# Substitutions in a minibinder against mycobacterial acyl carrier protein

The target is acyl carrier protein from Mycobacterium: MSIRDRVRRYIIEDLKWPDEPSALTDDFSLIEGRVLDSIRVLSLVQFLESEYGIEVRDTEITSQHLDTLARIENYVTTKQAPQGQESG

Starting binder: NNEEEEEEEEEDLREYRRLMRLLIRLLRRRKKAGENNSEQIRELLKEFIDEVAKIIKDPELQIVLKEIKEVVEDEDSTFDDLIEGLEAFLAVQ

Co-folded model of the target and the binder:
Amino acid sequence: MSIRDRVRRYIIEDLKWPDEPSALTDDFSLIEGRVLDSIRVLSLVQFLESEYGIEVRDTEITSQHLDTLARIENYVTTKQAPQGQESG
Amino acid sequence: NNEEEEEEEEEDLREYRRLMRLLIRLLRRRKKAGENNSEQIRELLKEFIDEVAKIIKDPELQIVLKEIKEVVEDEDSTFDDLIEGLEAFLAVQ
Repeated sequence: MSIRDRVRRYIIEDLKWPDEPSALTDDFSLIEGRVLDSIRVLSLVQFLESEYGIEVRDTEITSQHLDTLARIENYVTTKQAPQGQESG
Repeated sequence: NNEEEEEEEEEDLREYRRLMRLLIRLLRRRKKAGENNSEQIRELLKEFIDEVAKIIKDPELQIVLKEIKEVVEDEDSTFDDLIEGLEAFLAVQ
């Protein structure tokens, strides 16, 4: 299961997404869509650390990394990369 | 019914306690890296404490949340002061 698909399922099931699953697209803004607040963003971080074995630093808890499924996937992928990963 | 409402309140409190443990981990990671203060983590804590305070009804926990907020707003507080505040919340049974 892709990172996007797994995180989508987490949002639907654990964060109680209230709408059609198809409305939760890869580019849907989780902050403007009111999916993420101060509590839920921490719940998401805890999930990502547990599920993908990554270490999320507090400075990385930003909309650039977490506001959409696509950004979350890119962030997690970057965090799973071995030391010395370059951009791309 | 009342049993379902009590179970939901207990589940919320268990979640907030887990998230406070996460926040303690974040603070300890910063401290291990040699840092003693961060505007970003203080802002995150402030927002989290404010949201939890809107939901928690227990007056003893409300007192602890107010004390944590005062520590967060004190610019001279250290990561150790913040950790102590969060641990005080966790110590309330």

All structures and binding outcomes here are computed predictions, not experimental measurements.

## The first helix and its neighbors

For the binder carrying E15W/E47K, predicted association with the target is strongly disfavored relative to the parent, the starting design. E15 on the first helix hydrogen-bonds to target S43, while E47 on the second only grazes target S38. The variant has no reliable placement, and either substitution could be responsible.

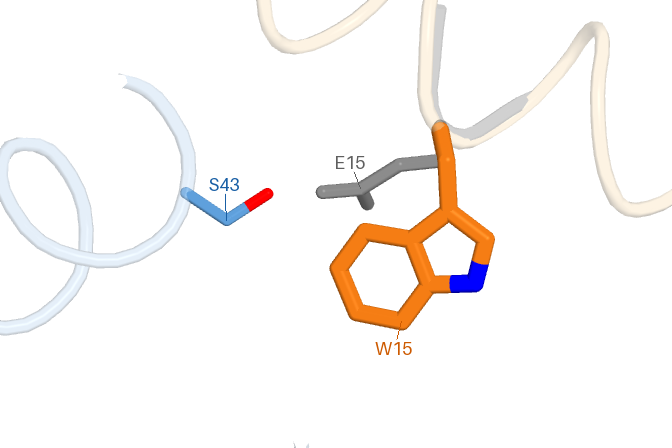
E15W near target S43, overlaid on the parent's pose, with the old side chain gray, the new one orange and target residues blue. In every panel, a dashed line is a polar contact in that particular model; the text counts only contacts that most of the models share.

The model suggests that L19I/R29A/R30P leaves affinity far lower than before. In the parent, L19 rests on target I39 and L42, R29 forms salt bridges with target E49 and E55, and R30 pairs with target D58. Losing both charges and putting proline into a helix could each explain why no dependable complex emerges.

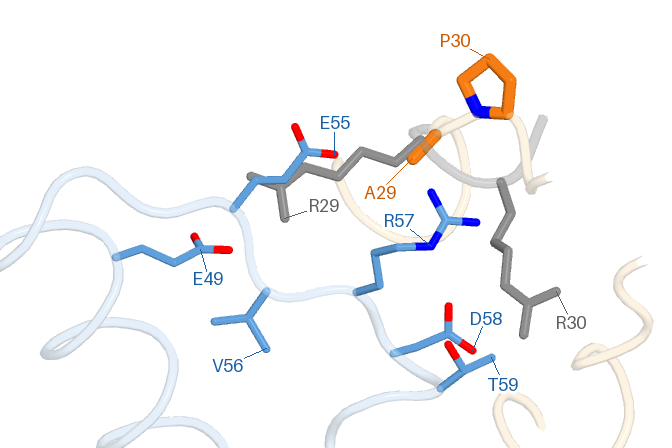
R29A/R30P on the parent's pose, near target E49, E55 and D58.

If L23W is introduced, the predicted verdict is severe impairment. L23 lies against target L42, and with tryptophan the binder finds no clear position. The indole is probably too large for this spot.

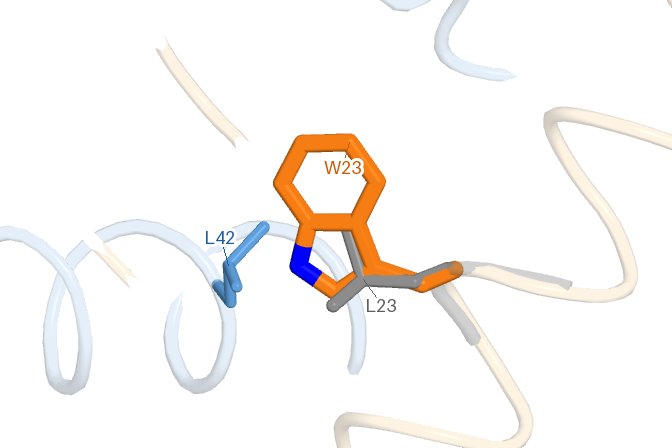
L23W on the parent's pose, beside target L42.

The L19F/L22H variant's modelled binding falls far short of the parent's. Both leucines touch target L42, and L22 also reaches target V45 and Q46. Two rings, one polar, may fit this largely aliphatic patch poorly, though the uncertain pose cannot separate their effects.

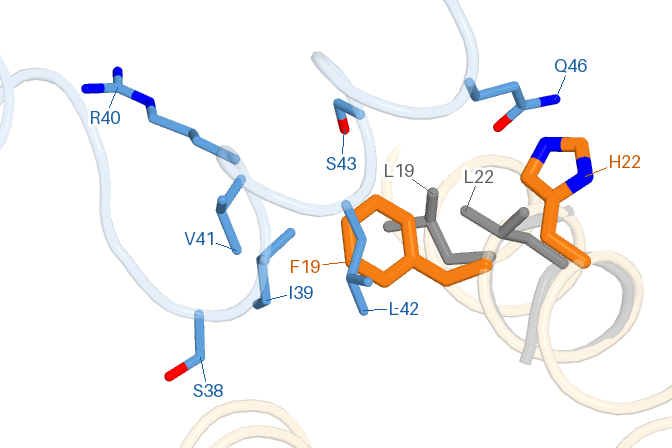
L19F/L22H on the parent's pose, near target I39, L42 and Q46.

With R30K/E43K, the binder roughly matches the parent in predicted binding, and neither substitution is kept. The pose shifts: K30 gives up target D58 for a salt bridge with target E49 and a hydrogen bond to the backbone of target V56. Binder L19 and L22 leave target L42 as binder L26 meets it, perhaps an even trade. Binder position 43 has no stable contact either way.

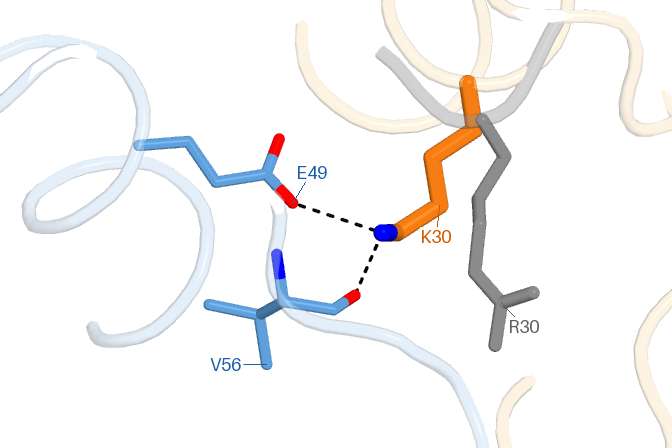
R30K near target E49 and V56, with the parent overlaid on the new pose.

For R30Y/V52M, computed association is disfavored relative to the parent. Tyrosine loses the salt bridge with target D58 and only brushes target V56 and I61, while methionine loses valine's contact with target I39. The pose also moves, bringing binder E35 near the like charge of target D58. The substitutions are dropped.

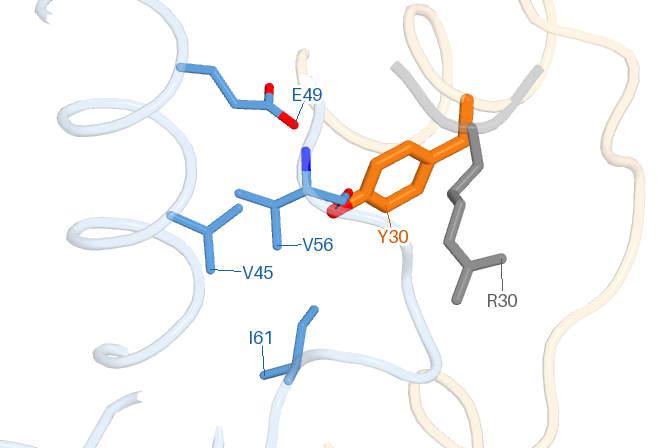
R30Y near target V56 and I61, with the parent overlaid on the new pose.

The model suggests that L19F alone leaves affinity far lower. Leucine's contacts with target I39 and L42 give way to an unresolved complex. Phenylalanine is therefore enough to cause a predicted loss like that of L19F/L22H, suggesting that shape matters here as well as hydrophobicity.

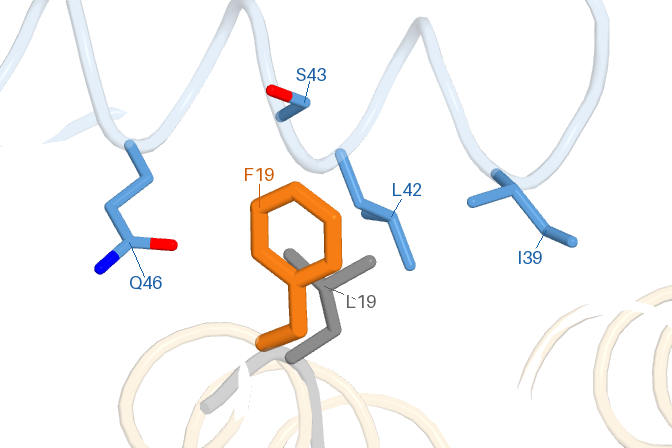
L19F among target I39, L42, S43 and Q46.

If E15K/R30K/Q40H is introduced, predicted binding is badly impaired. The parent's E15 bonds to target S43, R30 pairs with target D58, and Q40 skims target D58, T59 and I61. No trustworthy pose remains to show which change matters, and the starting design is still the parent.

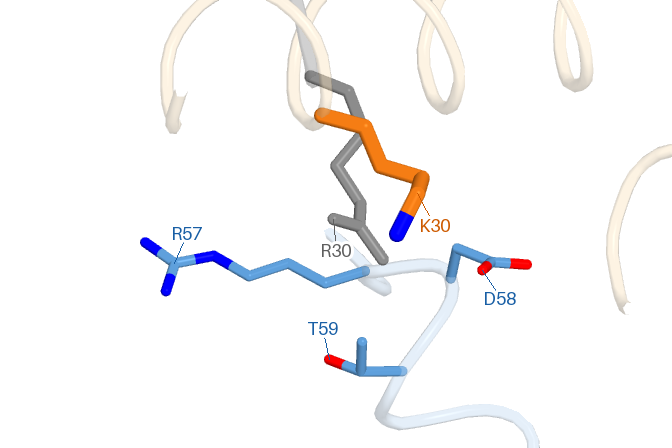
R30K near target R57, D58 and T59.

## Around target Q46 and the D58 region

The R18E/R28Q variant outperforms the parent in modelled binding and replaces it. R18 hardly reaches target Q46, whereas E18 hydrogen-bonds to it through the binder's backbone. Position 28 has no lasting contact before or after. Since the new bond does not use the glutamate side chain, the contacts explain the gain only partly, and neither substitution can take sole credit.

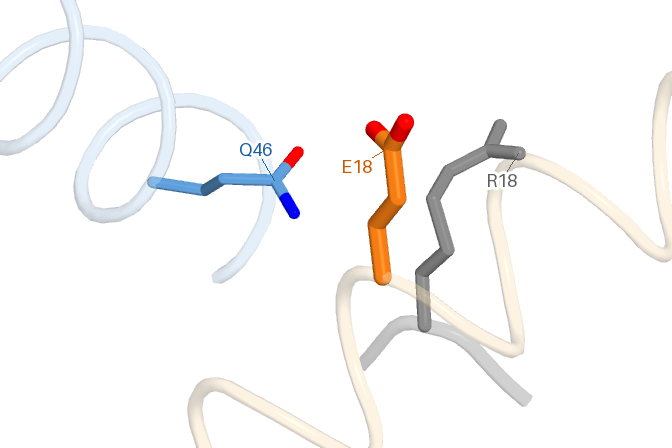
R18E beside target Q46.

Carrying L23I/R25A, the binder is predicted to bind far less well than its new parent. I23 still touches target L42, but A25 rests against target Q46 and cannot reproduce arginine's salt bridge with target E49. The binder shifts, with R30 taking over that acid and L19 and L22 leaving target L42. The lost charge is a plausible cause, though isoleucine's branching may contribute.

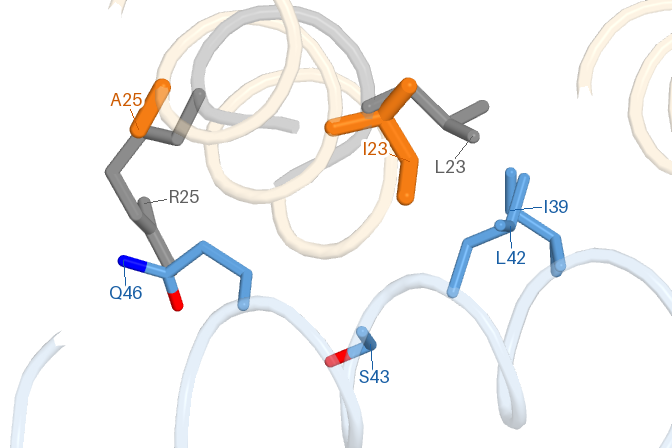
L23I/R25A near target L42 and Q46, with the parent overlaid on the new pose.

For L26M, predicted association is favored over the parent, and the substitution is carried forward. Leucine lies against target R57, while methionine lies against target D58. Binder V52 also gains contact with target I39, and binder R30 loses its close packing with target D58 but keeps the salt bridge. The flexible, unbranched side chain may let the surfaces settle together more comfortably.

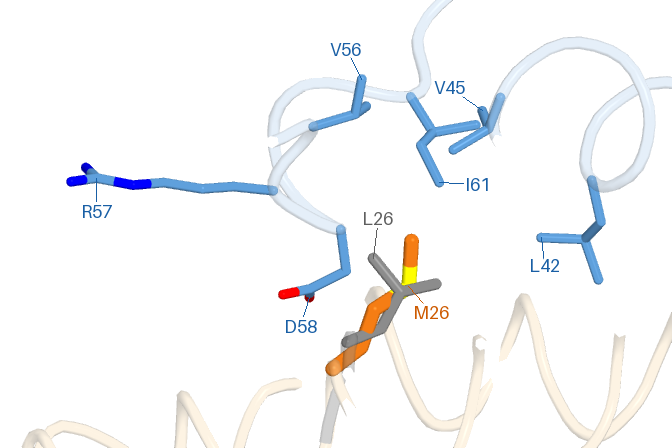
L26M near target R57, D58 and I61.

The model suggests that L19R leaves affinity far lower than before. L19 now sits against target L42 and Q46, and arginine yields no credible complex. A long, charged side chain is probably hard to accommodate against that hydrophobic leucine.

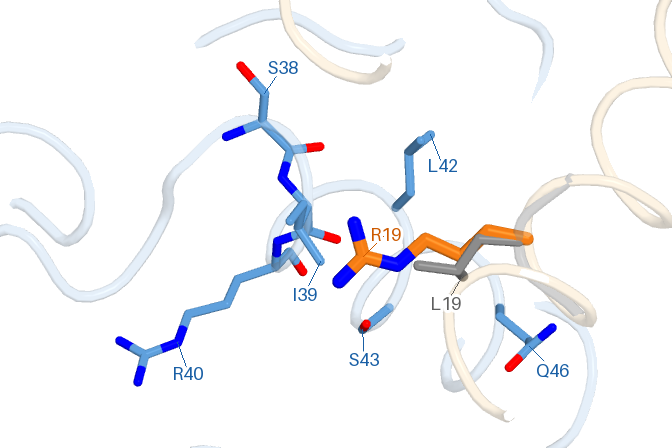
L19R on the parent's pose, near target L42 and Q46.

## The second helix and the target's S38–Q46 stretch

If R30K/E47A/E51D is introduced, the predicted verdict is improvement, and all three enter the parent. K30 preserves the salt bridge with target D58 and adds close packing there. A47 hydrogen-bonds to target S38 through its backbone, replacing the bond from E47. D51 keeps contact with target I39 and adds a bond to target S38, despite approaching the like charge of target D37. Shorter side chains may fit better around this serine, but the individual contributions are unknown.

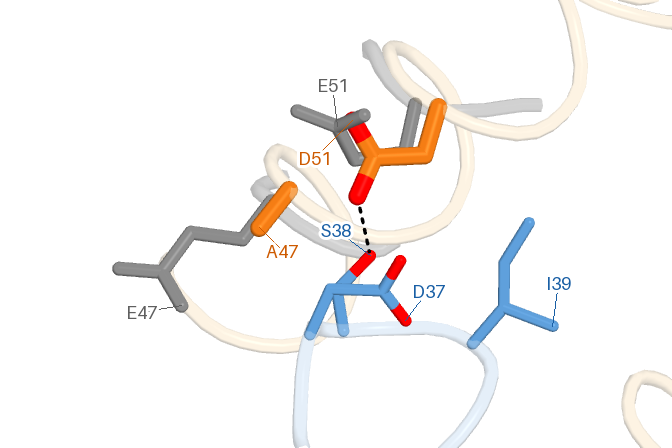
E47A/E51D near target D37, S38 and I39.

The F48H variant's computed binding falls far below the parent's. F48 covers both target I39 and L42, and with histidine the binder has no well-defined placement. A smaller, polar ring probably cannot replace that hydrophobic surface.

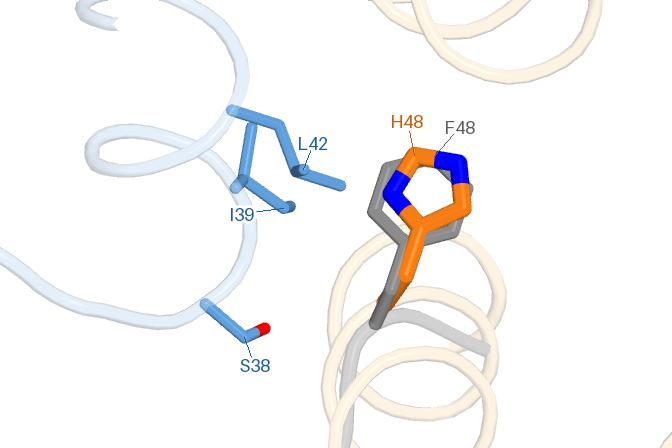
F48H on the parent's pose, near target S38, I39 and L42.

With Q40H/I41L, the binder about equals the parent in predicted binding, so the parent stays. Where glutamine only grazes target D58 and T59, histidine hydrogen-bonds to the backbone of target D58 and I61. L41 touches target D58 just as isoleucine does. The added bonds bring no evident net benefit.

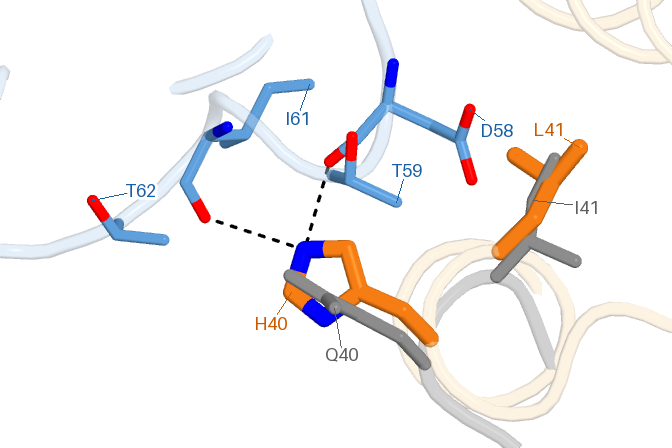
Q40H/I41L near target D58, T59 and I61.

For E15K, modelled association is on par with the parent, and the substitution is not adopted. Glutamate's hydrogen bond to target S43 becomes a faint touch from lysine, so the bond seems dispensable here. E15K, R30K and Q40H have now each appeared in a tolerated variant, suggesting that their earlier joint loss depends on the combination or the background.

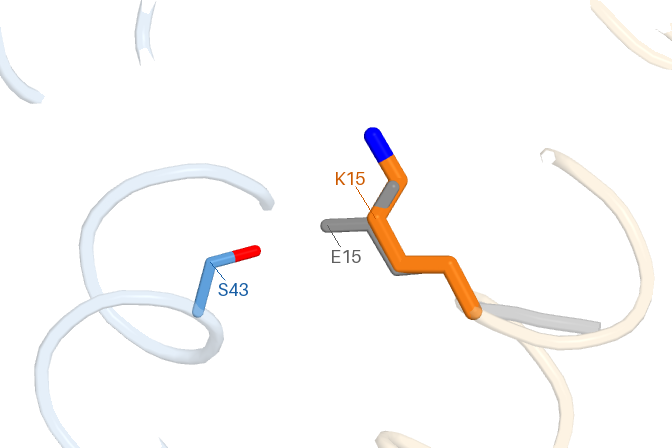
E15K beside target S43.

The model suggests that L44F leaves affinity far lower. L44 meets target L42 from the second helix, and phenylalanine leaves the docking uncertain. As with L23W, a bulkier ring probably crowds the site.

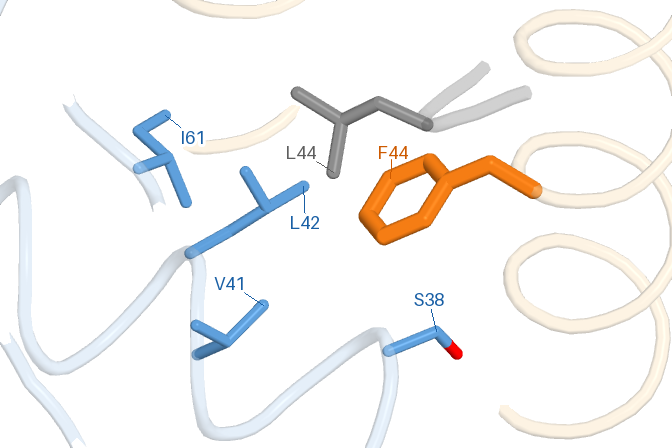
L44F near target S38, V41, L42 and I61.

If L19F is introduced into the current parent, predicted binding is again severely impaired. Leucine contacts target L42 and Q46, while phenylalanine gives no convincing pose. The accumulated substitutions have apparently made no room for it.

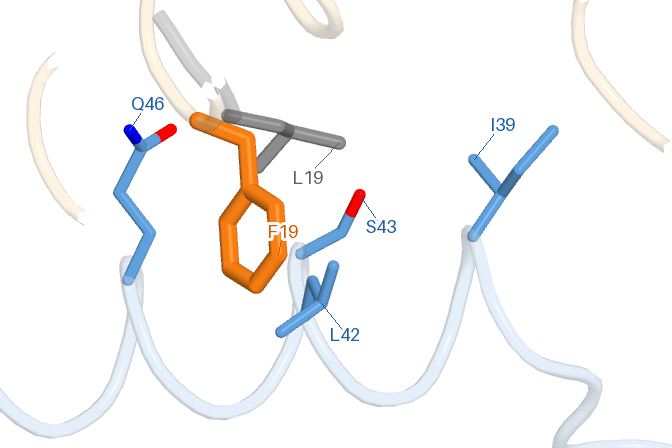
L19F on the parent's pose, near target I39, L42 and Q46.

## What the target wants

The best design carries R18E/L26M/R28Q/R30K/E47A/E51D and is predicted to bind far better than the start, with a confidently modelled interface.

Final binder: NNEEEEEEEEEDLREYRELMRLLIRMLQRKKKAGENNSEQIRELLKAFIDDVAKIIKDPELQIVLKEIKEVVEDEDSTFDDLIEGLEAFLAVQ

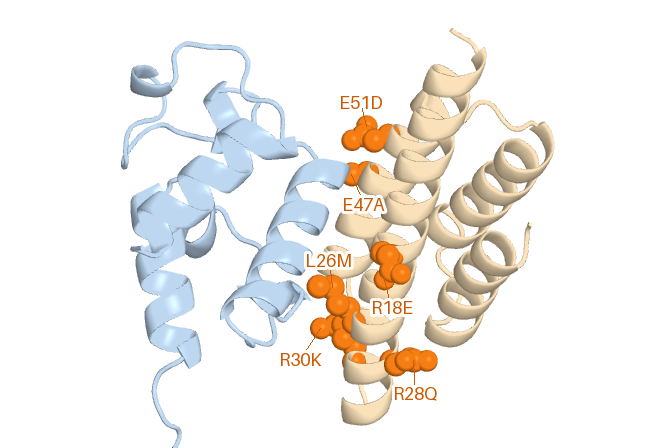
The final complex, with the target pale blue, the binder pale orange and side chains that differ from the start as orange spheres.

The predictions favor a closely fitted hydrophobic center. Binder L19, L22, L23, L44 and F48 surround target L42, while binder Y16, F48 and V52 cover target I39. The single substitutions L19F, L19R, L23W, L44F and F48H each bring a large predicted loss, so these positions appear to need their leucines and phenylalanine. Extra bulk, charge and polarity are best avoided there.

Beside this center, the predictions favor positive side chains facing the target's acids: binder R25 with target E49, binder R29 with target E55, and binder K30 with target D58. Every variant removing one of these charges fares worse, though always alongside other substitutions. Methionine is preferred to leucine at binder position 26, where it finally contacts target D58 and I61.

At the rim, the model favors binder E18 with Q28, and the shorter A47 and D51 near target S38 together with K30, with support only for these combinations. Binder positions 15, 40 and 41 allow some variation in the later design. Rim hydrogen bonds appear to matter less than preserving the fit around target I39 and L42.